The target is endoribonuclease YbeY from Desulfobacterales, or possibly one domain of it. Its site comprises an exposed β-sheet edge, the helices beside it and a long loop.

Target sequence: MDQIQTTARELLNALDKAEAELSLVVTDDEHIAEINRQYLKRSGPTNVIAFPMGDPEFPEVQPELLGDVIISLQTAEKEAVDAGYPVAERFTELLIHGILHLLGYDHETNDADARQMAEKSRVLTDHLKKTNLPENPGQMIAPV

Starting 65-residue minibinder: MNEEFITIGPERPRRLTFEELVREIRYIFRAYAERFREYGSELFLVLFFRRVQRAIERFLEPDAR

Here is the predicted structure of the unmutated complex.
Amino acid sequence: MDQIQTTARELLNALDKAEAELSLVVTDDEHIAEINRQYLKRSGPTNVIAFPMGDPEFPEVQPELLGDVIISLQTAEKEAVDAGYPVAERFTELLIHGILHLLGYDHETNDADARQMAEKSRVLTDHLKKTNLPENPGQMIAPV
Amino acid sequence: MNEEFITIGPERPRRLTFEELVREIRYIFRAYAERFREYGSELFLVLFFRRVQRAIERFLEPDAR
């Protein structure tokens, strides 16, 4: 809990969004699939869903309220195991992905946008690793 | 219950005036009413009430935790 909040605040600080607020919902595959089916197509698995609150017609109204990020911990675990690396790192990758979606980054419109989002994700991941040098590695990312 | 709700925000959130509170609640309602009407998920009801509660807390006791 506190480790997730610390990580998310550090991400927002690195993005110049220190005053921003978002809601994070950590759920399982069953619940995220139900949300995905209701709001998106059922095709393809989804591990994170982002619901931006921003209104492009009124961009200055409540710019600090970014929206909601929903992450399946079960999906994060499966993906981490399949790829052979820590669940906490995969969860952090999904968290970055969701936050970037709230900020308007997109990876489904064209390859240039996808590349920009991927590069930003890499920069943020590297930032977290530099600021979370191992004295207590289990406390840097929430255990799962 | 398999869901965990975590609010991410500044440790000392900015205090709201009454006018700002009204605007924020209207903004939250607009953002979530469309999603609930279209999709009907209890998730959006929970998120709506959590954000309203947080806004009221920022108006009433912004420095208290």

At the start, the binder's strand pairs with the backbone of target L22, L24 and V26, while its two helices cover the surface around target V25, F51, M53 and D68. All structures and binding effects here are computed, not measured. Each mutant is made from and compared with the template, meaning the best design so far, and its changes are carried forward only where stated.

## Mutant 1

Q: If we introduce E24R and F44Y, should we expect the binder to improve?

A: No, expect no meaningful change. In the binder's first helix, R24 keeps the glutamate's contact with target L65 and adds a hydrogen bond to Q62 and a salt bridge to E64. In the second helix, Y44 meets target F51 as phenylalanine does. The new polar links may gain little over bonding to water.

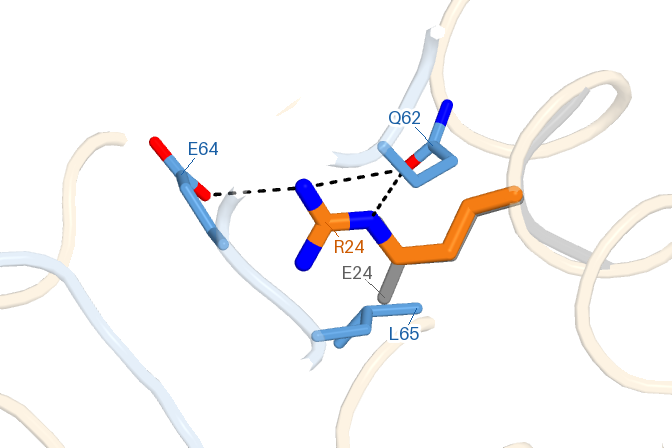
E24R beside target Q62, E64 and L65, with the old side chain gray, the new one orange and target residues blue. In every panel, a dashed line is a polar contact in that particular model; a bond that most other predictions lack is treated as absent in the text.

## Mutant 2

Q: Do E3P and E4R make the binder–target association less stable?

A: No, the predicted association becomes more stable, and this mutant becomes the template. Just before the binder's strand, P3 rests against target T27 and H31, which glutamate only grazes. Binder R4 preserves the contact with target M1 and the backbone pairing with V26. Proline may steady the entry to the strand, but neither change is tested alone.

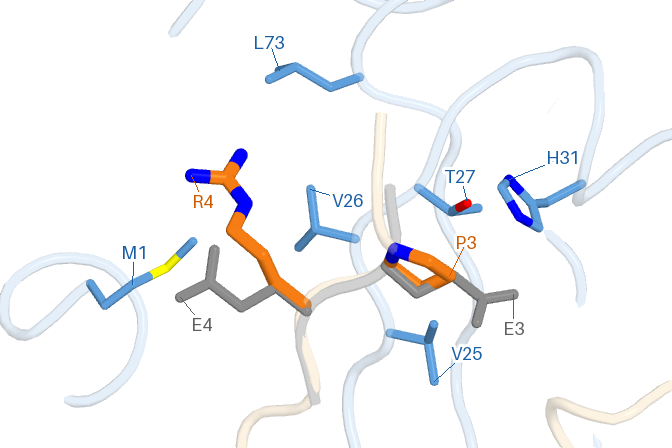
E3P and E4R near target M1, V26, T27 and H31.

## Mutant 3

Q: Do R4I, Y27V and Y39A strengthen the binder's hold on the target?

A: No, predicted binding stays roughly where it is. Binder I4 still pairs with target V26, a backbone bond that needs no particular side chain. In the first helix, V27 retains target M53 and Q62. In the loop between the helices, A39 keeps target Q38 and Y39 but loses I35 and F51. Both binder tyrosine rings seem dispensable in this setting.

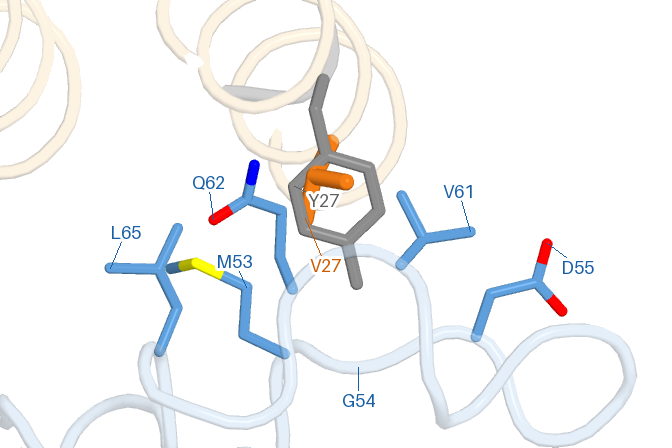
Y27V among target M53, V61, Q62 and L65.

## Mutant 4

Q: Should we expect I8R and Y32K to improve the binder?

A: No, expect a large decline. Binder I8, on the strand, nestles against target Q5, A8 and L22. Arginine keeps the strand pairing and bonds to the backbone of target A18 and A20, but brings its positive charge close to target R9. In the first helix, K32 replaces tyrosine's hydrogen bond to target D68 with a salt bridge. Repulsion and poorer nonpolar fit are plausible causes, though either change could be responsible.

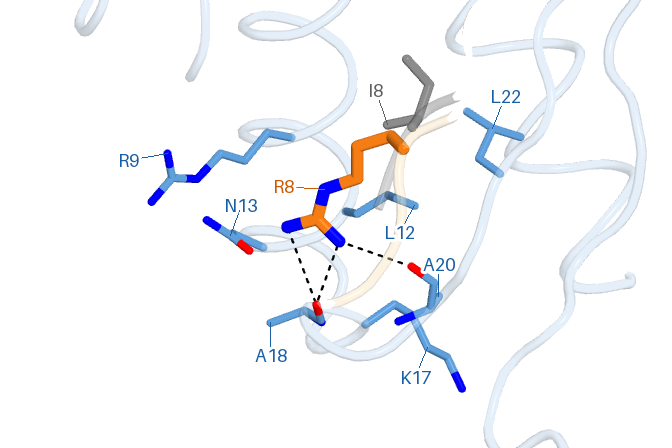
I8R with target R9, L12, A18, A20 and L22.

## Mutant 5

Q: Do M1H and R4Y make the association less stable?

A: No, modelled stability is about the same. At the binder's tip, histidine gives up methionine's contacts with target V26 and T27 for E30 and H31, and still hydrogen-bonds to D28. Binder Y4 keeps arginine's contacts with target M1 and V26, again suggesting a tolerant position.

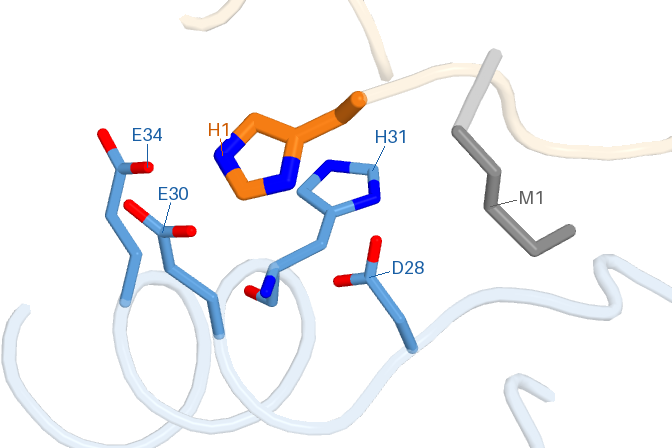
M1H near target D28, E30 and H31, with the old binder laid onto the new pose.

## Mutant 6

Q: Do P3H and I8W strengthen the binder's hold?

A: No, predicted binding gets weaker. Binder H3 stays against target H31 and hydrogen-bonds to T27, while binder M1 loses its backbone bond to target D28. W8 keeps target A8 and L22 but trades Q5 for R9. Tryptophan may suit this recess less well than compact isoleucine, although losing the proline could also matter.

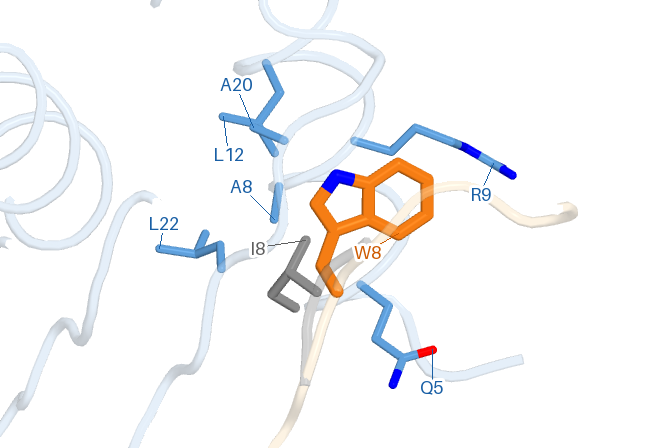
I8W beside target Q5, A8, R9 and L22.

## Mutant 7

Q: If we introduce I6G and R54N, should we expect an improvement?

A: No, expect a decline. Binder G6 still pairs with the backbone of target L24, but isoleucine's contacts with target M1, I4, Q5 and L24 vanish. In the second helix, N54 offers target E21 a hydrogen bond in place of a salt bridge. An emptied pocket, a floppier strand and the lost charge pair could each contribute.

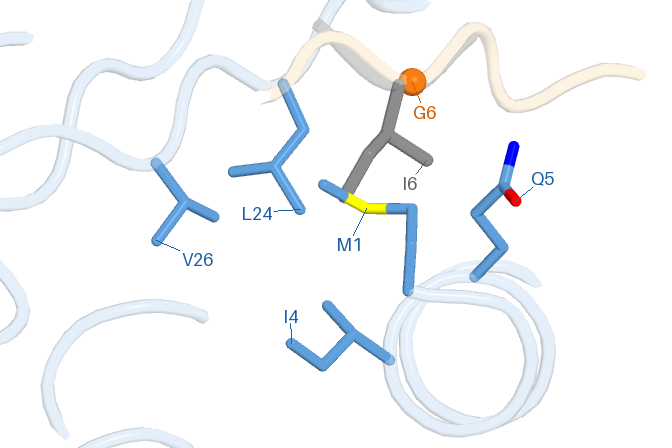
I6G with target M1, I4, Q5 and L24.

## Mutant 8

Q: Do P3A, I28L and R35L make the association less stable?

A: No, computed stability is about the same. In the first helix, L35 stays against target F51 but loses arginine's hydrogen bonds to the target backbone and its salt bridge to D68. Binder A3 makes slighter contact than proline, and L28, like isoleucine, only brushes target M53. The contacts do not explain why these losses cost so little.

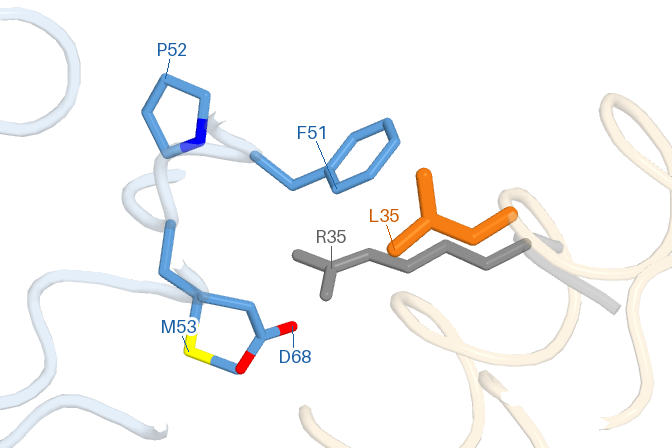
R35L near target F51, P52 and D68.

## Mutant 9

Q: Do I8W, R35Y and F44E strengthen the binder's hold?

A: No, predicted binding gets far weaker. Binder W8 reaches beyond isoleucine's partners to target I4, L12 and L24, while binder I6 loses target M1 and I4, which suggests crowding. Y35 keeps none of arginine's contacts. E44 remains against target F51 but puts a negative charge near D68. Any of these changes may share the blame.

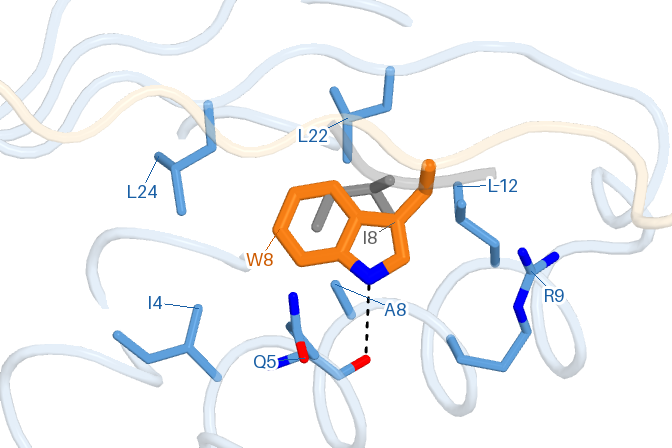
I8W among target I4, Q5, A8, L12, L22 and L24.

## Mutant 10

Q: Should we expect G9A, I28F and L47E to improve the binder?

A: No, expect no meaningful change. Just past the strand, A9 touches target E21 and loses glycine's backbone bond to R9. Binder F28 firms up faint contacts with target M53 and L65. In the second helix, E47 keeps leucine's contact with target V25 and bonds to S23, but sits near the like-charged D68. Gains and losses may cancel.

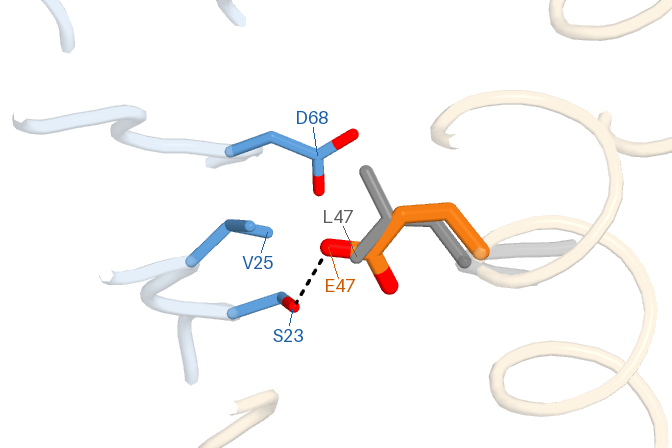
L47E beside target S23, V25 and D68.

## Mutant 11

Q: Do P10L, E11Q and R51V make the association less stable?

A: No, predicted stability is about the same. In the second helix, V51 loses arginine's salt bridges to target E21 and D68 and its contacts with M53 and G67. In the loop after the strand, L10 extends from target E19 to A20, E21 and E64, and Q11 exchanges a salt bridge to target R9 for a hydrogen bond to N13. The loop's gains may offset the lost arginine.

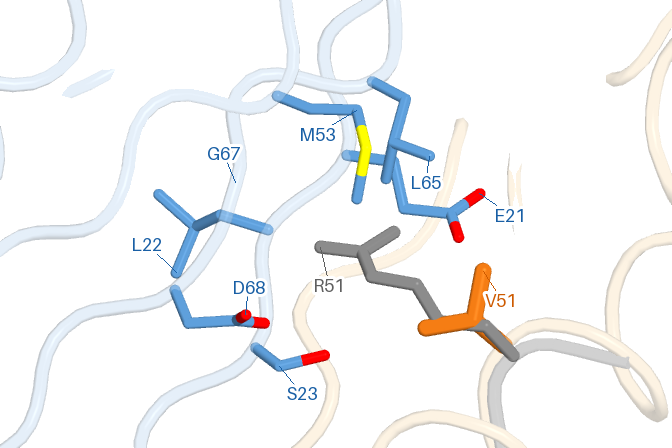
R51V with target E21, S23, M53, G67 and D68.

## Mutant 12

Q: Do P10A, I28P and R51W strengthen the binder's hold?

A: No, modelled binding gets weaker. Binder W51 gives up arginine's salt bridges to lie along target E21, L22, S23 and L65. A10 keeps target E19 and adds E21, and P28 meets target M53. Since mutant 11 tolerates losing R51, tryptophan's bulk or proline's strain on the first helix seems a likelier cause.

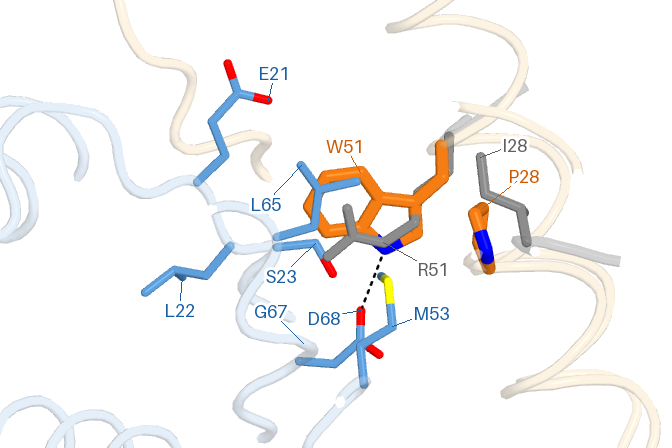
R51W and I28P near target E21, M53, L65 and D68.

## Mutant 13

Q: If we introduce E24M, E34R and L43I, should we expect the binder to improve?

A: Yes, improvement is expected, and this mutant becomes the template. Binder E34 has no lasting partner, whereas R34 forms a salt bridge with target D55. M24 keeps target L65 and adds E64, and I43, in the second helix, meets target V25 as leucine does. Removing negative charges from the first helix probably suits the acidic target loop, though no single change can be credited.

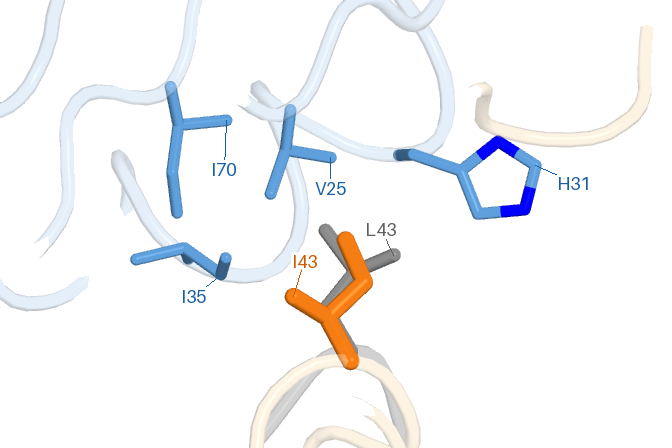
L43I among target V25, H31, I35 and I70.

## Mutant 14

Q: Do Y27V and Y39A make the association less stable?

A: No, computed stability is about the same. Binder V27 exchanges tyrosine's partners, including target M53, Q62 and L65, for D55, F58 and V61. A39 lets go of target Q38, Y39 and F51. New contacts from binder R23 to target F58 and E60 may compensate.

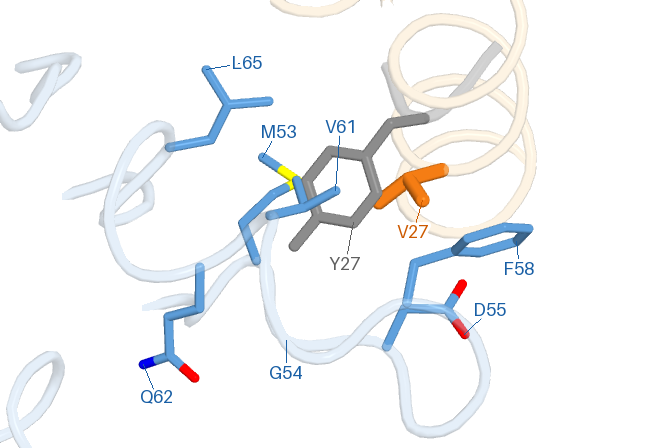
Y27V with target M53, D55, F58 and V61.

## Mutant 15

Q: Do G9P and G40P strengthen the binder's hold?

A: Yes, they are predicted to strengthen binding, and this mutant becomes the template. Binder P9 keeps glycine's backbone bond to target R9, and P40 merely skims target Y39, where glycine has no lasting contact. Nearby, binder E11 gains hydrogen bonds to target N13 and A18. Proline restricts the backbone, so either change may hold its loop in a shape suited to binding.

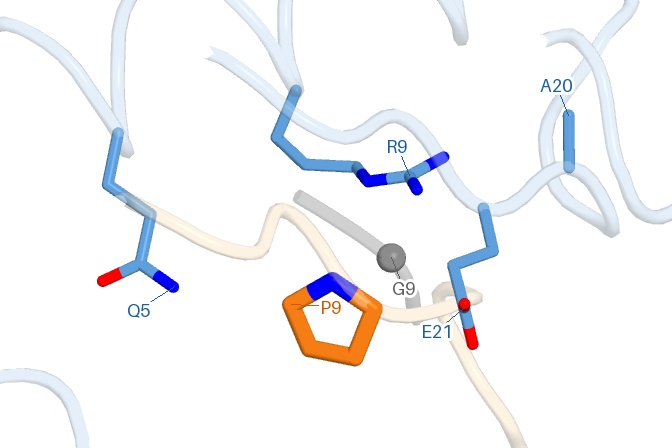
G9P near target Q5, R9, A20 and E21.

## Mutant 16

Q: Should we expect E11S, I28M and F44L to improve the binder?

A: No, expect a decline. Binder S11 keeps the bonds to target N13 and A18 but loses glutamate's salt bridge to R9. L44 retains target Y39 and F51 but, unlike phenylalanine, falls short of I70. M28 touches target L65 as isoleucine does, so the losses at binder positions 11 and 44 are the likelier causes.

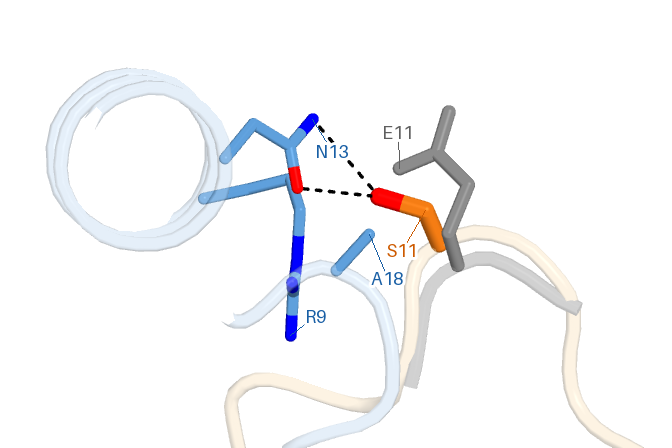
E11S beside target R9, N13 and A18.

## Mutant 17

Q: Do A31T and Y39A make the association less stable?

A: Yes, the predicted association becomes less stable. In the first helix, T31 meets target M53 as alanine does, but neighboring binder Y32 loses that contact. A39 keeps target Q38 and Y39 while losing tyrosine's hydrogen bond to target E34. That bond is absent from the templates of mutants 3 and 14, which may be why they tolerate Y39A. Threonine could also contribute.

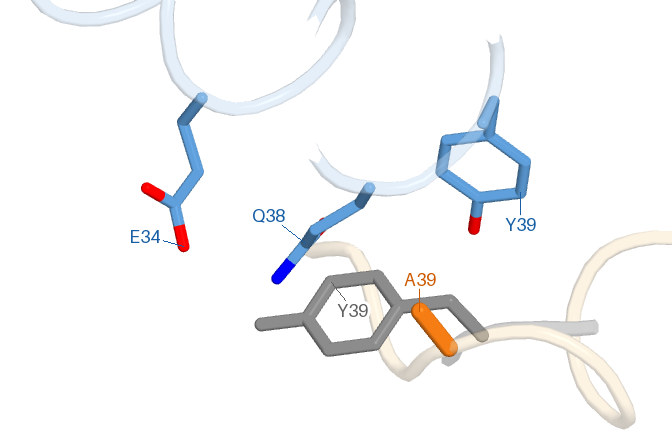
Y39A with target E34, Q38 and Y39.

## Mutant 18

Q: Do Y27F, R30P and R34Y strengthen the binder's hold?

A: No, predicted binding gets weaker. Binder F27 keeps most of tyrosine's contacts. P30, however, loses target F58, and Y34 loses the salt bridge to target D55 and the bond to G54. These losses, perhaps with proline distorting the first helix, probably loosen its grip on the target loop.

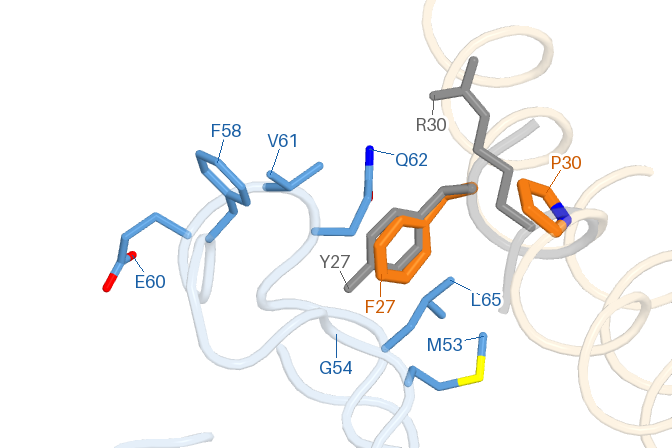
Y27F and R30P near target M53, F58, V61, Q62 and L65.

## Mutant 19

Q: If we introduce Y27V and A31T, should we expect an improvement?

A: No, expect no meaningful change. Binder V27 again meets target D55, F58 and V61, giving up M53, E60, Q62 and L65, while T31 stays on target M53. Binder R34 loses its salt bridge as R23 gains one to target E60, a possible trade-off. Threonine's acceptance here points toward Y39A as the cost in mutant 17, without proving it.

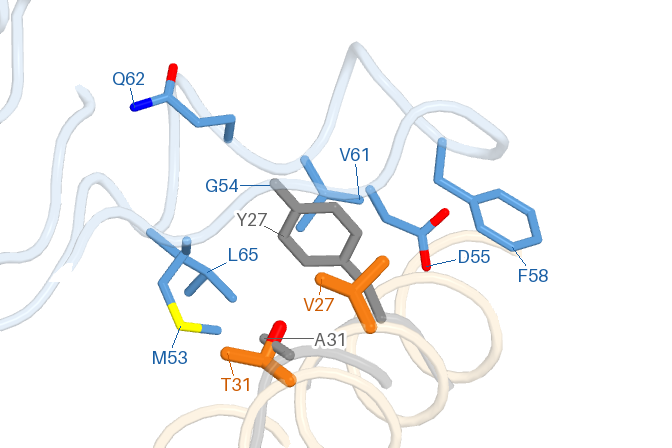
Y27V and A31T with target M53, D55, F58 and V61.

## What this target wants

The best design is mutant 15, which carries E3P, E4R, G9P, E24M, E34R, G40P and L43I. It is predicted to bind far better than the start, with a confidently modelled interface.

Final sequence: MNPRFITIPPERPRRLTFEELVRMIRYIFRAYARRFREYPSEIFLVLFFRRVQRAIERFLEPDAR

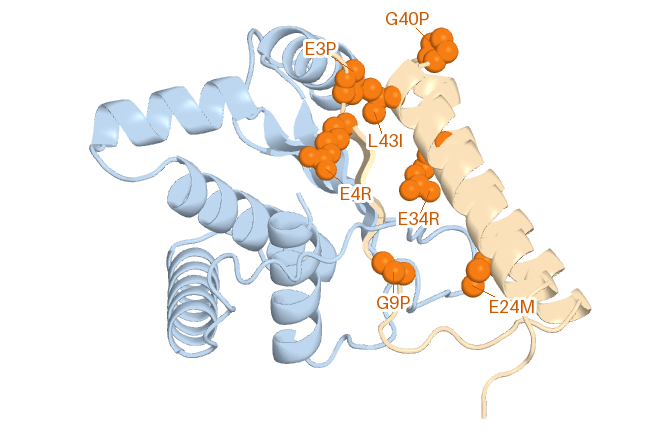
The final complex, with the target pale blue, the binder pale orange and side chains that differ from the start as orange spheres.

The predictions favor a binder strand whose positions 4, 6 and 8 pair with target V26, L24 and L22. Position 4 accepts varied side chains, while 6 and 8 fare best with compact, nonpolar isoleucine. The favored binder loops have prolines at 3, 9 and 40, glutamate at 11 facing target R9, and tyrosine at 39 where it can reach target E34.

On the binder's helices, the predictions favor nonpolar side chains at 24 and 28 against target L65, arginine at 34 near target D55, isoleucine at 43 on target V25, and phenylalanine at 44 against target F51 and I70. Binder Y27, R35, L47 and R51 also line the interface, yet each is replaced in some mutant without a net predicted cost.

The predictions argue against arginine or tryptophan at binder position 8, glycine at 6, an acidic or smaller side chain at 44, and proline within the first helix. Because every mutant combines changes, these preferences for individual positions remain inferences.